# Reading the interface of a minibinder for pyruvate formate-lyase activating enzyme

Target, pyruvate formate-lyase activating enzyme from Streptomyces (possibly a single domain): MTLTGGEPLLQPAFTAAVLRRCKEAALHTALDTSGFLGARASDELLADTDLVLLDVKSFDVPMYRKLTGGALAPTVNFATRLDRLGRRVWIRYVLVPGWTDDEDAVDGLAAFLSGLACVERVDILPFHKLGAAKYDALGVPFPLRDTPVPDRTLVDRVRVRFREHGLMAH

Starting minibinder, 68 residues: PSAAELHDREQERLLRFFQNMTRELVRNGATVAQLRMLAHLFSGELDPKHLARYLAHIGEQIAIVEAR

Modelled complex:
């Protein structure tokens, strides 16, 4: 069972209660979050979470702010904390041409993640225009309607760059 | 039991679990917005038949919360 749909950490007490009850029933629990409110996740909430799906919008600070209106640092701090706590993390990265395809930002993210033992895989998700709900779940702003879909060569090159840092990139 | 019967039994058990948890959350002060969030959160766990029953249950719980 995956807690998703907007940002679950906007309601940390409710999220913690749902995770606890699901864990008591032996359901697999996953938290789907951008991590920008990661400080609201107690150690107890995270102990009831079997897997964190961490959506990193961008590793370029100006681009992160352009995409989200917020700061990258809370998400980075959350990833580092998850590693200290030995939690299981899957990274989700939506690849958007002209927005999140900057090579220095991709390499910076890959280098950062390669230093975290908690990262089990990195999902490079090609941006596509199917359904607003998919974009909401991935945290990609809908105003990207006019942005081209990444071609296969770009997607493959980005996956290779993550793999070159020793990450299980798909 | 057939694979379909085993699936249906598991779906029924899961539905009852979600209904019980939803009632508990309402007793503990869950809001209408939180109940709507539960409908989205559990939609991937239930087949269409059992999801429809869960959504009806959510509607009943919303009515209880609104009557307070």
């Amino acid at each position: 069972m995956t807690l998703t749909g907007g940002e679950p950490l906007l309601q940390p007490a409710f999220t913690a209660a749902v995770l606890r009850r699901c864990k008591e029933a032996a359901l697999h629990t996953a938290l789907d979050t951008s991590g920008f409110l990661g400080a609201r996740a107690s150690d107890e909430l995270l102990a009831d979470t079997d897997l964190v799906l961490l959506d990193v919008k961008s590793f370029d600070v100006p681009m992160y702010r352009k995409l989200t209106g917020g700061a990258l640092a809370p998400t980075v701090n959350f990833a580092t904390r998850l590693d200290r706590l030995g939690r299981r993390v899957w990274i989700r990265y939506v690849l958007v041409p002209g927005w999140t395809d900057d090579e220095d930002a991709v390499d910076g993210l890959a280098a950062f993640l390669s230093g975290l033992a908690c990262v089990e895989r990195v999902d490079i998700l090609p941006f596509h225009k199917l359904g607003a709900a998919k974009y909401d779940a991935l945290g990609v702003p809908f105003p990207l309607r006019d942005t081209p879909v990444p071609d296969r060569t770009l997607v493959d090159r980005v996956r290779v760059r993550f793999r070159e840092h020793g990450l299980m990139a798909h | 039991p057939s694979a379909a019967e085993l699936h249906d039994r598991e779906q029924e058990r899961l539905l009852r679990f979600f209904q019980n948890m939803t009632r508990e959350l309402v007793r503990n002060g869950a809001t209408v917005a939180q109940l709507r969030m539960l409908a989205h959160l559990f939609s991937g766990e239930l087949d269409p038949k059992h999801l429809a029953r869960y959504l009806a249950h959510i509607g009943e719980q919303i009515a209880i919360v609104e009557a307070r």

The site lies near the beginning of the target sequence. It comprises a strand (M1 to L3), loop residues such as T4, Q11 and L27, and a helical face running from F14 to A25. The binder meets it with helices 1 and 2.

All structures and binding effects here are computed estimates, with no experiment behind them. Each variant is compared with the parent sequence, the best design so far, and a substitution is carried forward only if it improves on that parent.

## 1. L25->R

What happens when L25->R puts a positive charge into binder helix 1?

Prediction: Binding is predicted to weaken greatly. Binder L25 rests against target F14, while the arginine variant cannot be placed reliably on the target. A charged group probably suits this nonpolar spot poorly.

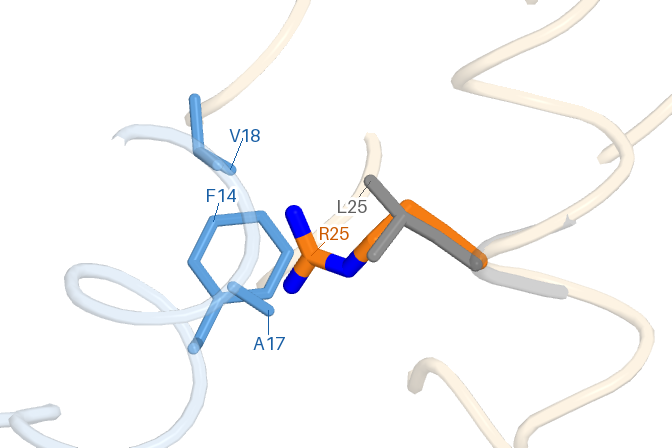
L25->R overlaid on the parent's pose, with the old side chain gray, the new one orange, and target F14, A17 and V18 blue. These views use one predicted model apiece and draw its polar contacts as dashes; a bond that most other predictions lack is treated as absent in the text.

## 2. L38->Y

How does binder helix 2 respond to an aromatic ring, L38->Y?

Prediction: This is a large predicted loss. The leucine touches target F14, and with tyrosine no dependable binding arrangement emerges. The rigid ring and its hydroxyl may be hard to accommodate in the leucine's space.

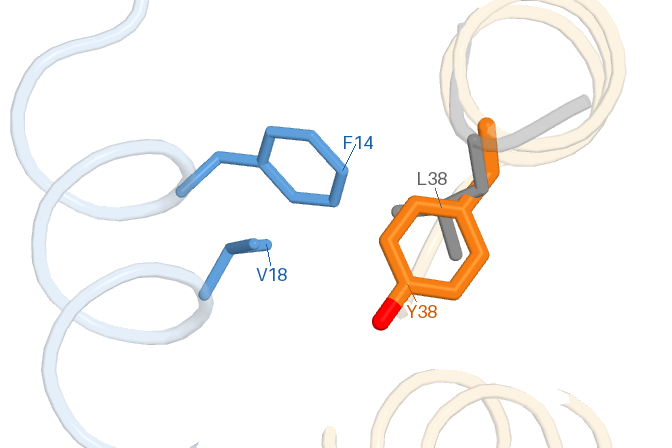
L38->Y beside target F14 and V18.

## 3. L38->H

What about a smaller ring at the same position, L38->H?

Prediction: The variant is predicted to bind more weakly. Again the model is too uncertain to show what replaces leucine's contact with target F14. Both results suggest a preference for a nonpolar, aliphatic side chain here.

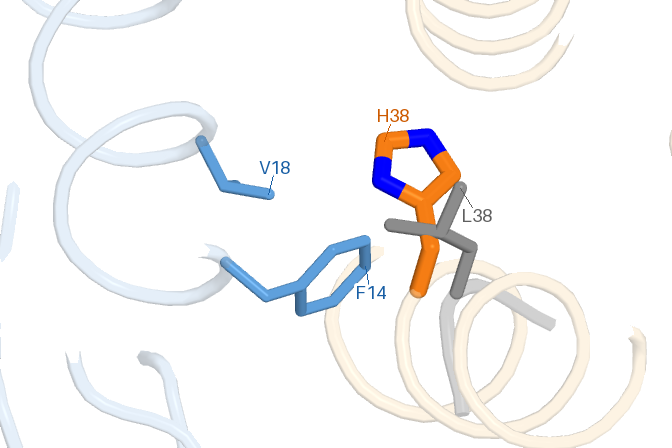
L38->H overlaid on the parent's pose, with target F14 and V18.

## 4. F17->M

What follows when F17->M exchanges a ring for a flexible chain in helix 1?

Prediction: Predicted affinity is lower. Binder F17 spans target R21, C22, A25 and L27, whereas the methionine variant finds no well-defined placement. The broad ring may help hold this parent in position.

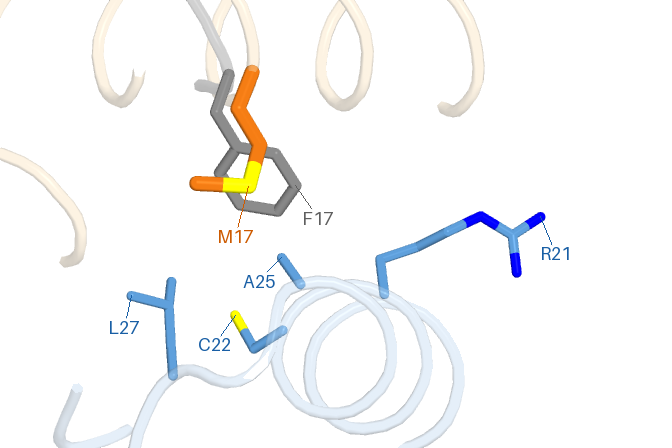
F17->M with target R21, C22, A25 and L27.

## 5. L41->W

How does the largest side chain fare in helix 2, with L41->W?

Prediction: The variant is predicted to bind much more tightly and becomes the parent sequence. Leucine reaches only target L3 and T4. Tryptophan lies against target L3, P8, F14, T15 and V18 and forms a hydrogen bond to the T4 backbone.

Binder M21 and L38 also gain contact with target V18, while binder M37 shifts from target F14 to Q11. The indole probably fills the space between the target's strand and helix, its ring NH adding a polar anchor that leucine cannot offer.

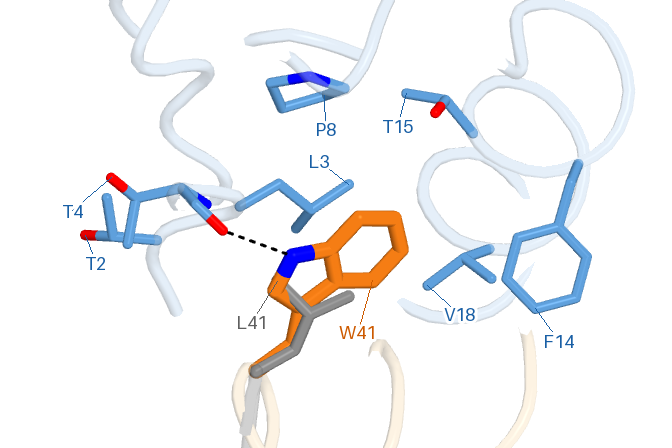
L41->W among target T2, L3, T4, P8, F14, T15 and V18.

## 6. L14->S

With W41 in place, what does the small, polar substitution L14->S do in helix 1?

Prediction: It is predicted to be deleterious. Binder L14 leans on target L27, but serine makes no lasting contact with the target. It is presumably too short and polar to replace that pairing of leucines.

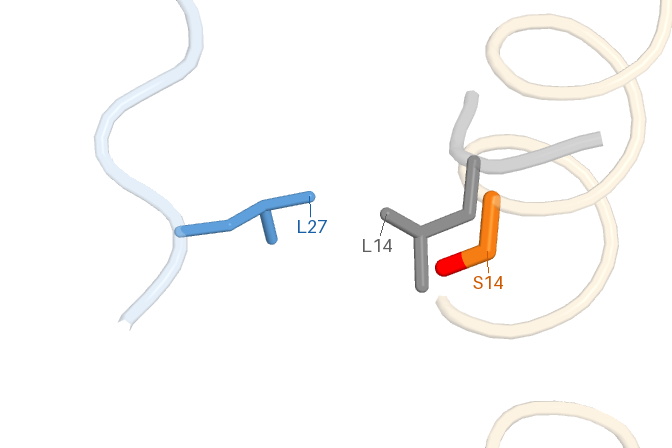
L14->S near target L27.

## 7. A30->R

What is the effect of A30->R, in the loop between binder helices 1 and 2?

Prediction: Predicted affinity is far lower. Alanine only grazes target F14; arginine lies against it more fully, while binder M21 loses target V18. The added contact may not repay the cost of bringing a bulky, charged group beside a hydrophobic patch.

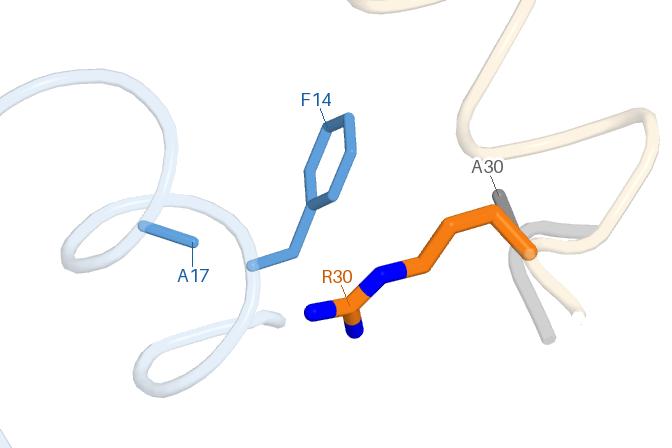
A30->R with target F14 and A17.

## 8. M21->Q

Does it matter if M21->Q puts an amide of similar length into helix 1?

Prediction: A large predicted loss follows. Binder M21 sits against target V18 and R21, and the glutamine variant has no trustworthy modeled position. Burying an amide without hydrogen-bond partners is costly, which may explain why similar length is not enough.

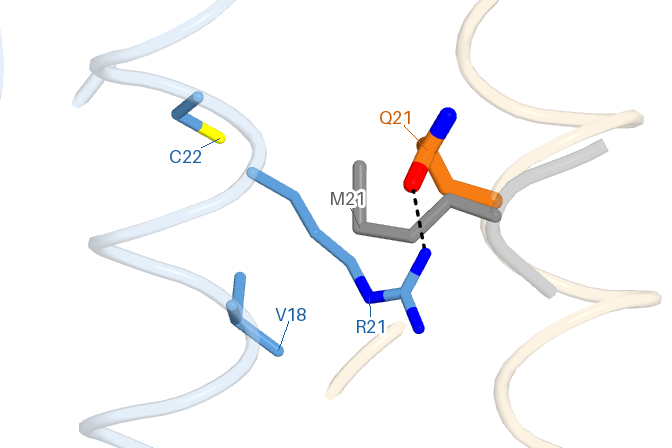
M21->Q with target V18, R21 and C22.

## 9. F17->Q

And what does glutamine do one helical turn earlier, in F17->Q?

Prediction: It is predicted to weaken binding. Phenylalanine covers target R21, C22, A25 and L27, while glutamine merely brushes the last two. Binder L25 gains target V18 as binder M21 loses it, and binder W41 settles against target T4. These adjustments apparently cannot replace the ring's nonpolar surface.

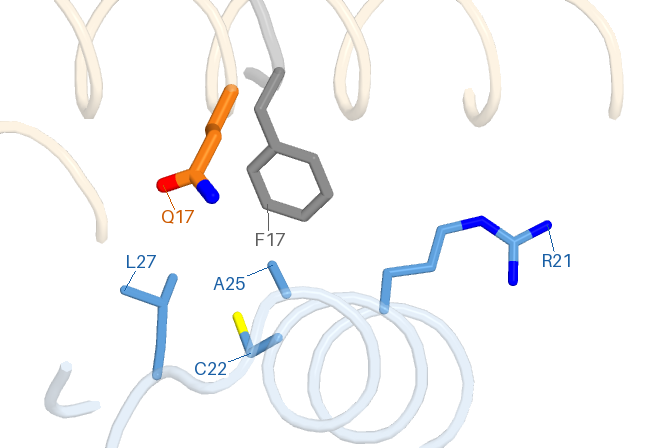
F17->Q with target R21, C22, A25 and L27.

## 10. L25->I

Does helix 1 distinguish between two isomers, as in L25->I?

Prediction: The variant is predicted to bind much more weakly. Both side chains touch target F14. Elsewhere, binder W41 gains packing against target T4 and binder M21 loses target V18. These modest changes do not explain so large an effect, though isoleucine's branch near the backbone may fit awkwardly.

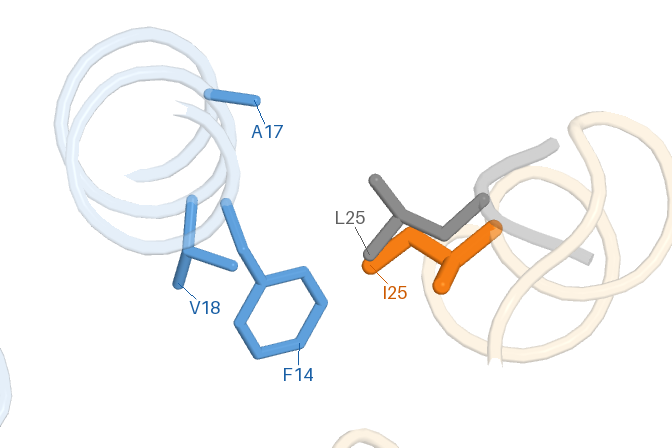
L25->I with target F14, A17 and V18.

## 11. L25->F

How does an aromatic side chain compare there, with L25->F?

Prediction: The substitution is predicted to be neutral, so leucine stays. Phenylalanine keeps target F14 and adds A17 and V18, and binder W41 reaches target M1. Binder M21 again loses target V18, so that loss alone is unlikely to explain the isoleucine result. Position 25 seems to accept hydrophobic side chains that branch farther from the backbone.

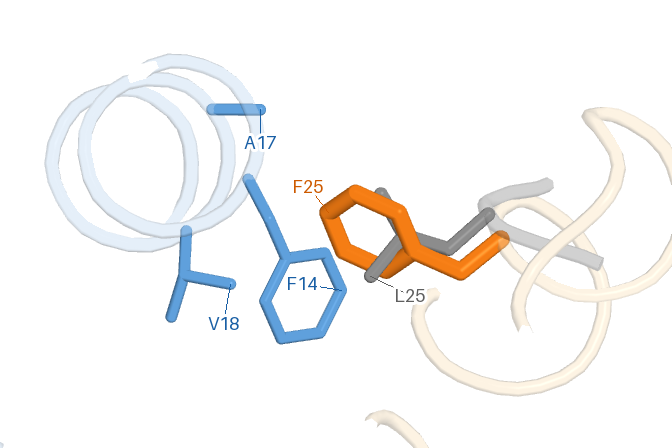
L25->F with target F14, A17 and V18.

## 12. F42->V

What comes of shrinking a helix 2 side chain through F42->V?

Prediction: This is a predicted gain, and V42 joins W41 in the parent sequence. Phenylalanine contacts target M1 and V18, whereas valine hardly reaches M1. However, binder F18 and W41 now both meet target M1, and binder Q34 gains packing against target Q11. Removing bulk plausibly lets the surrounding residues seat more closely.

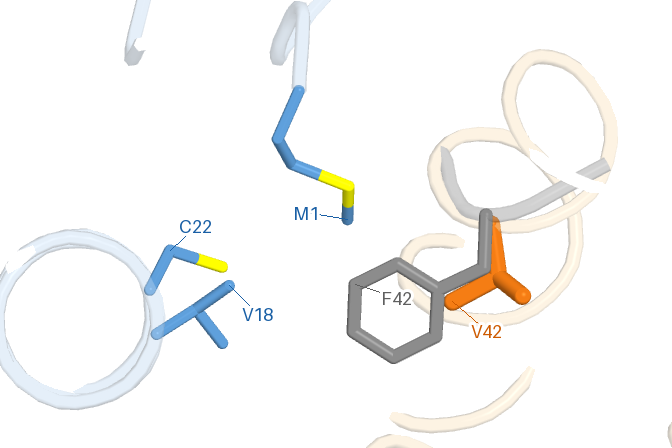
F42->V with target M1, V18 and C22.

## 13. Q34->Y

On this new parent, what does Q34->Y do near the start of helix 2?

Prediction: It is predicted to be strongly deleterious. Glutamine touches target Q11 and F14 and hydrogen-bonds to Q11. Tyrosine touches both and adds target V18, but trades that bond for hydrogen bonds to the side chain and backbone of target T15.

Binder L25 and V42 gain target V18 and M1, respectively, while binder F17, M37 and L38 lose target L27, Q11 and F14. The ring may therefore win its local contacts by disturbing the wider fit.

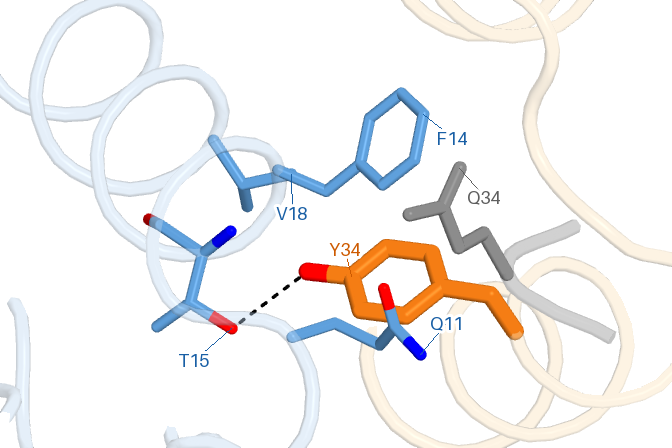
Q34->Y with target Q11, F14, T15 and V18.

## 14. M37->L

What changes when M37->L brings a shorter, branched chain to helix 2?

Prediction: Predicted affinity is about the same, and methionine stays. Its contact with target Q11 gives way to leucine's faint touch on target T4 and G5, and binder W41 loses target P8. Those particular contacts appear to matter little here.

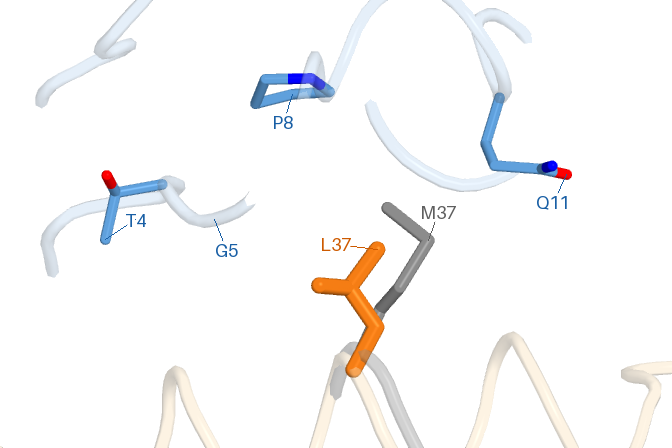
M37->L with target T4, G5, P8 and Q11.

## 15. F18->H

How does a more polar ring perform in helix 1, with F18->H?

Prediction: Binding is predicted to be weaker. Binder F18 bridges target M1 and L27, while histidine retains only M1. The larger, nonpolar ring probably matches these two hydrophobic side chains better.

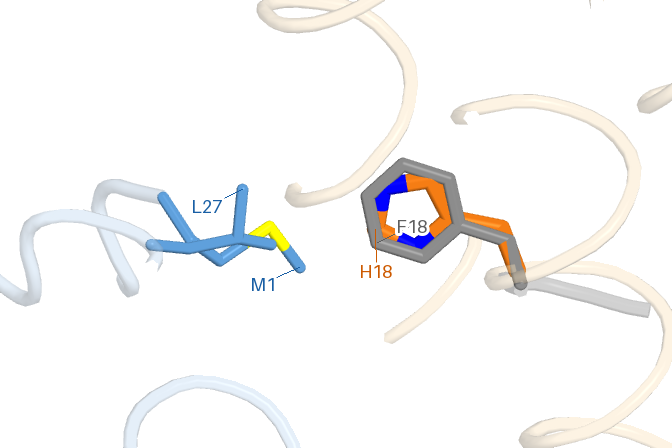
F18->H with target M1 and L27.

## 16. L35->K

What does a positive charge do in helix 2, introduced by L35->K?

Prediction: The result is a predicted loss. Leucine only skims target F14, lysine has no persistent target contact, and binder Q34 loses its packing against target Q11. The effect may be indirect, with L35 helping to position its neighbor or support the binder's fold.

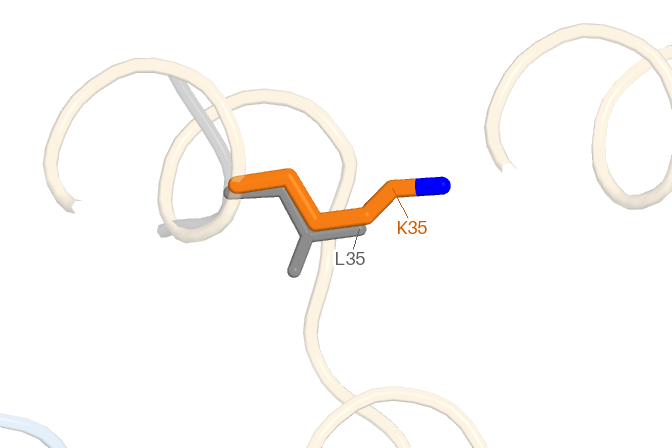
L35->K, with no target residue close enough to be drawn.

## 17. M37->Q

Returning to position 37, how does the amide of M37->Q compare?

Prediction: Predicted binding is essentially unchanged, so the parent stands. Glutamine exchanges methionine's contact with target Q11 for a hydrogen bond to the target T4 backbone, and binder Q34 loses packing against Q11. The new bond may simply offset what is given up.

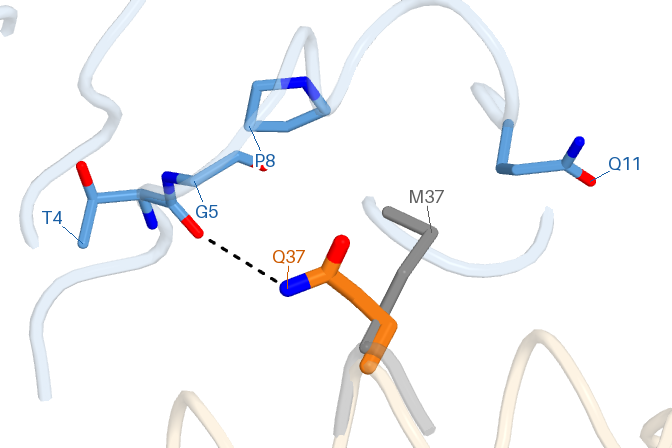
M37->Q with target T4, G5, P8 and Q11.

## 18. F17->M

What does F17->M do in a parent that carries L41->W + F42->V?

Prediction: Here it is predicted to be neutral, and F17 is retained. Of the ring's partners, target R21, C22, A25 and L27, methionine keeps only A25. Binder R13 gains a hydrogen bond to the target A25 backbone, binder M37 gains target F14, and binder H40 loses target T4.

The same substitution is a predicted loss in variant 4, so a better-anchored interface may depend less on this ring.

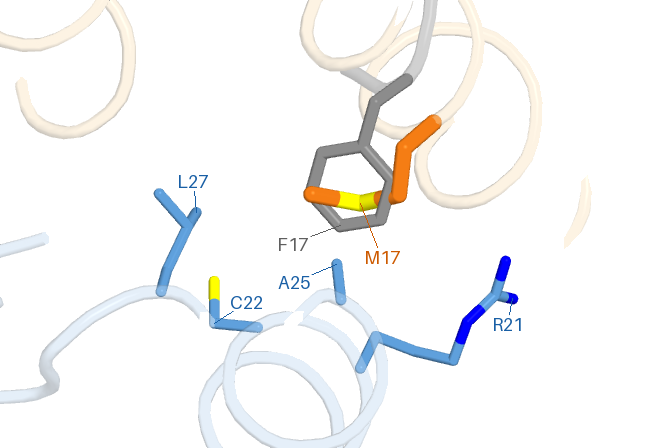
F17->M with target R21, C22, A25 and L27.

## What this target wants from a binder

The best design carries L41->W + F42->V and is predicted to bind much more tightly than the start, with a confidently modeled interface.

Final sequence: PSAAELHDREQERLLRFFQNMTRELVRNGATVAQLRMLAHWVSGELDPKHLARYLAHIGEQIAIVEAR

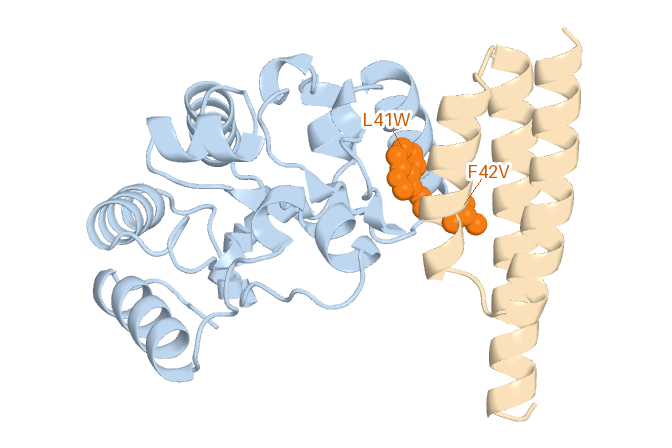
The final complex, with the target pale blue, the binder pale orange, and the side chains from L41->W + F42->V as orange spheres.

The predictions favor a tryptophan anchor at binder position 41, spanning the target's strand and helical face and hydrogen-bonding to the T4 backbone. Beside it, compact valine at 42 is preferred to phenylalanine. Around target F14 and V18, they favor nonpolar binder residues: methionine at 21, leucine or phenylalanine at 25, leucine at 38 and a small alanine at 30. Binder L14, F17 and F18 cover target L27, with methionine tolerated at 17 in the final background.

Polar contacts complete the modeled interface. Binder Q34 hydrogen-bonds to target Q11, binder E24 forms a salt bridge with target R21, and binder E45 bonds to the target M1 backbone, although no variant tests the last two. Position 37 is permissive, accepting methionine, leucine or glutamine.

The predictions disfavor positive charge at binder positions 25, 30 and 35, polar replacements at 14, 17, 18 and 21, isoleucine at 25, tyrosine at 34, and tyrosine or histidine at 38. Extra contacts alone do not ensure a predicted gain, so each side chain is best judged together with what happens to its neighbors.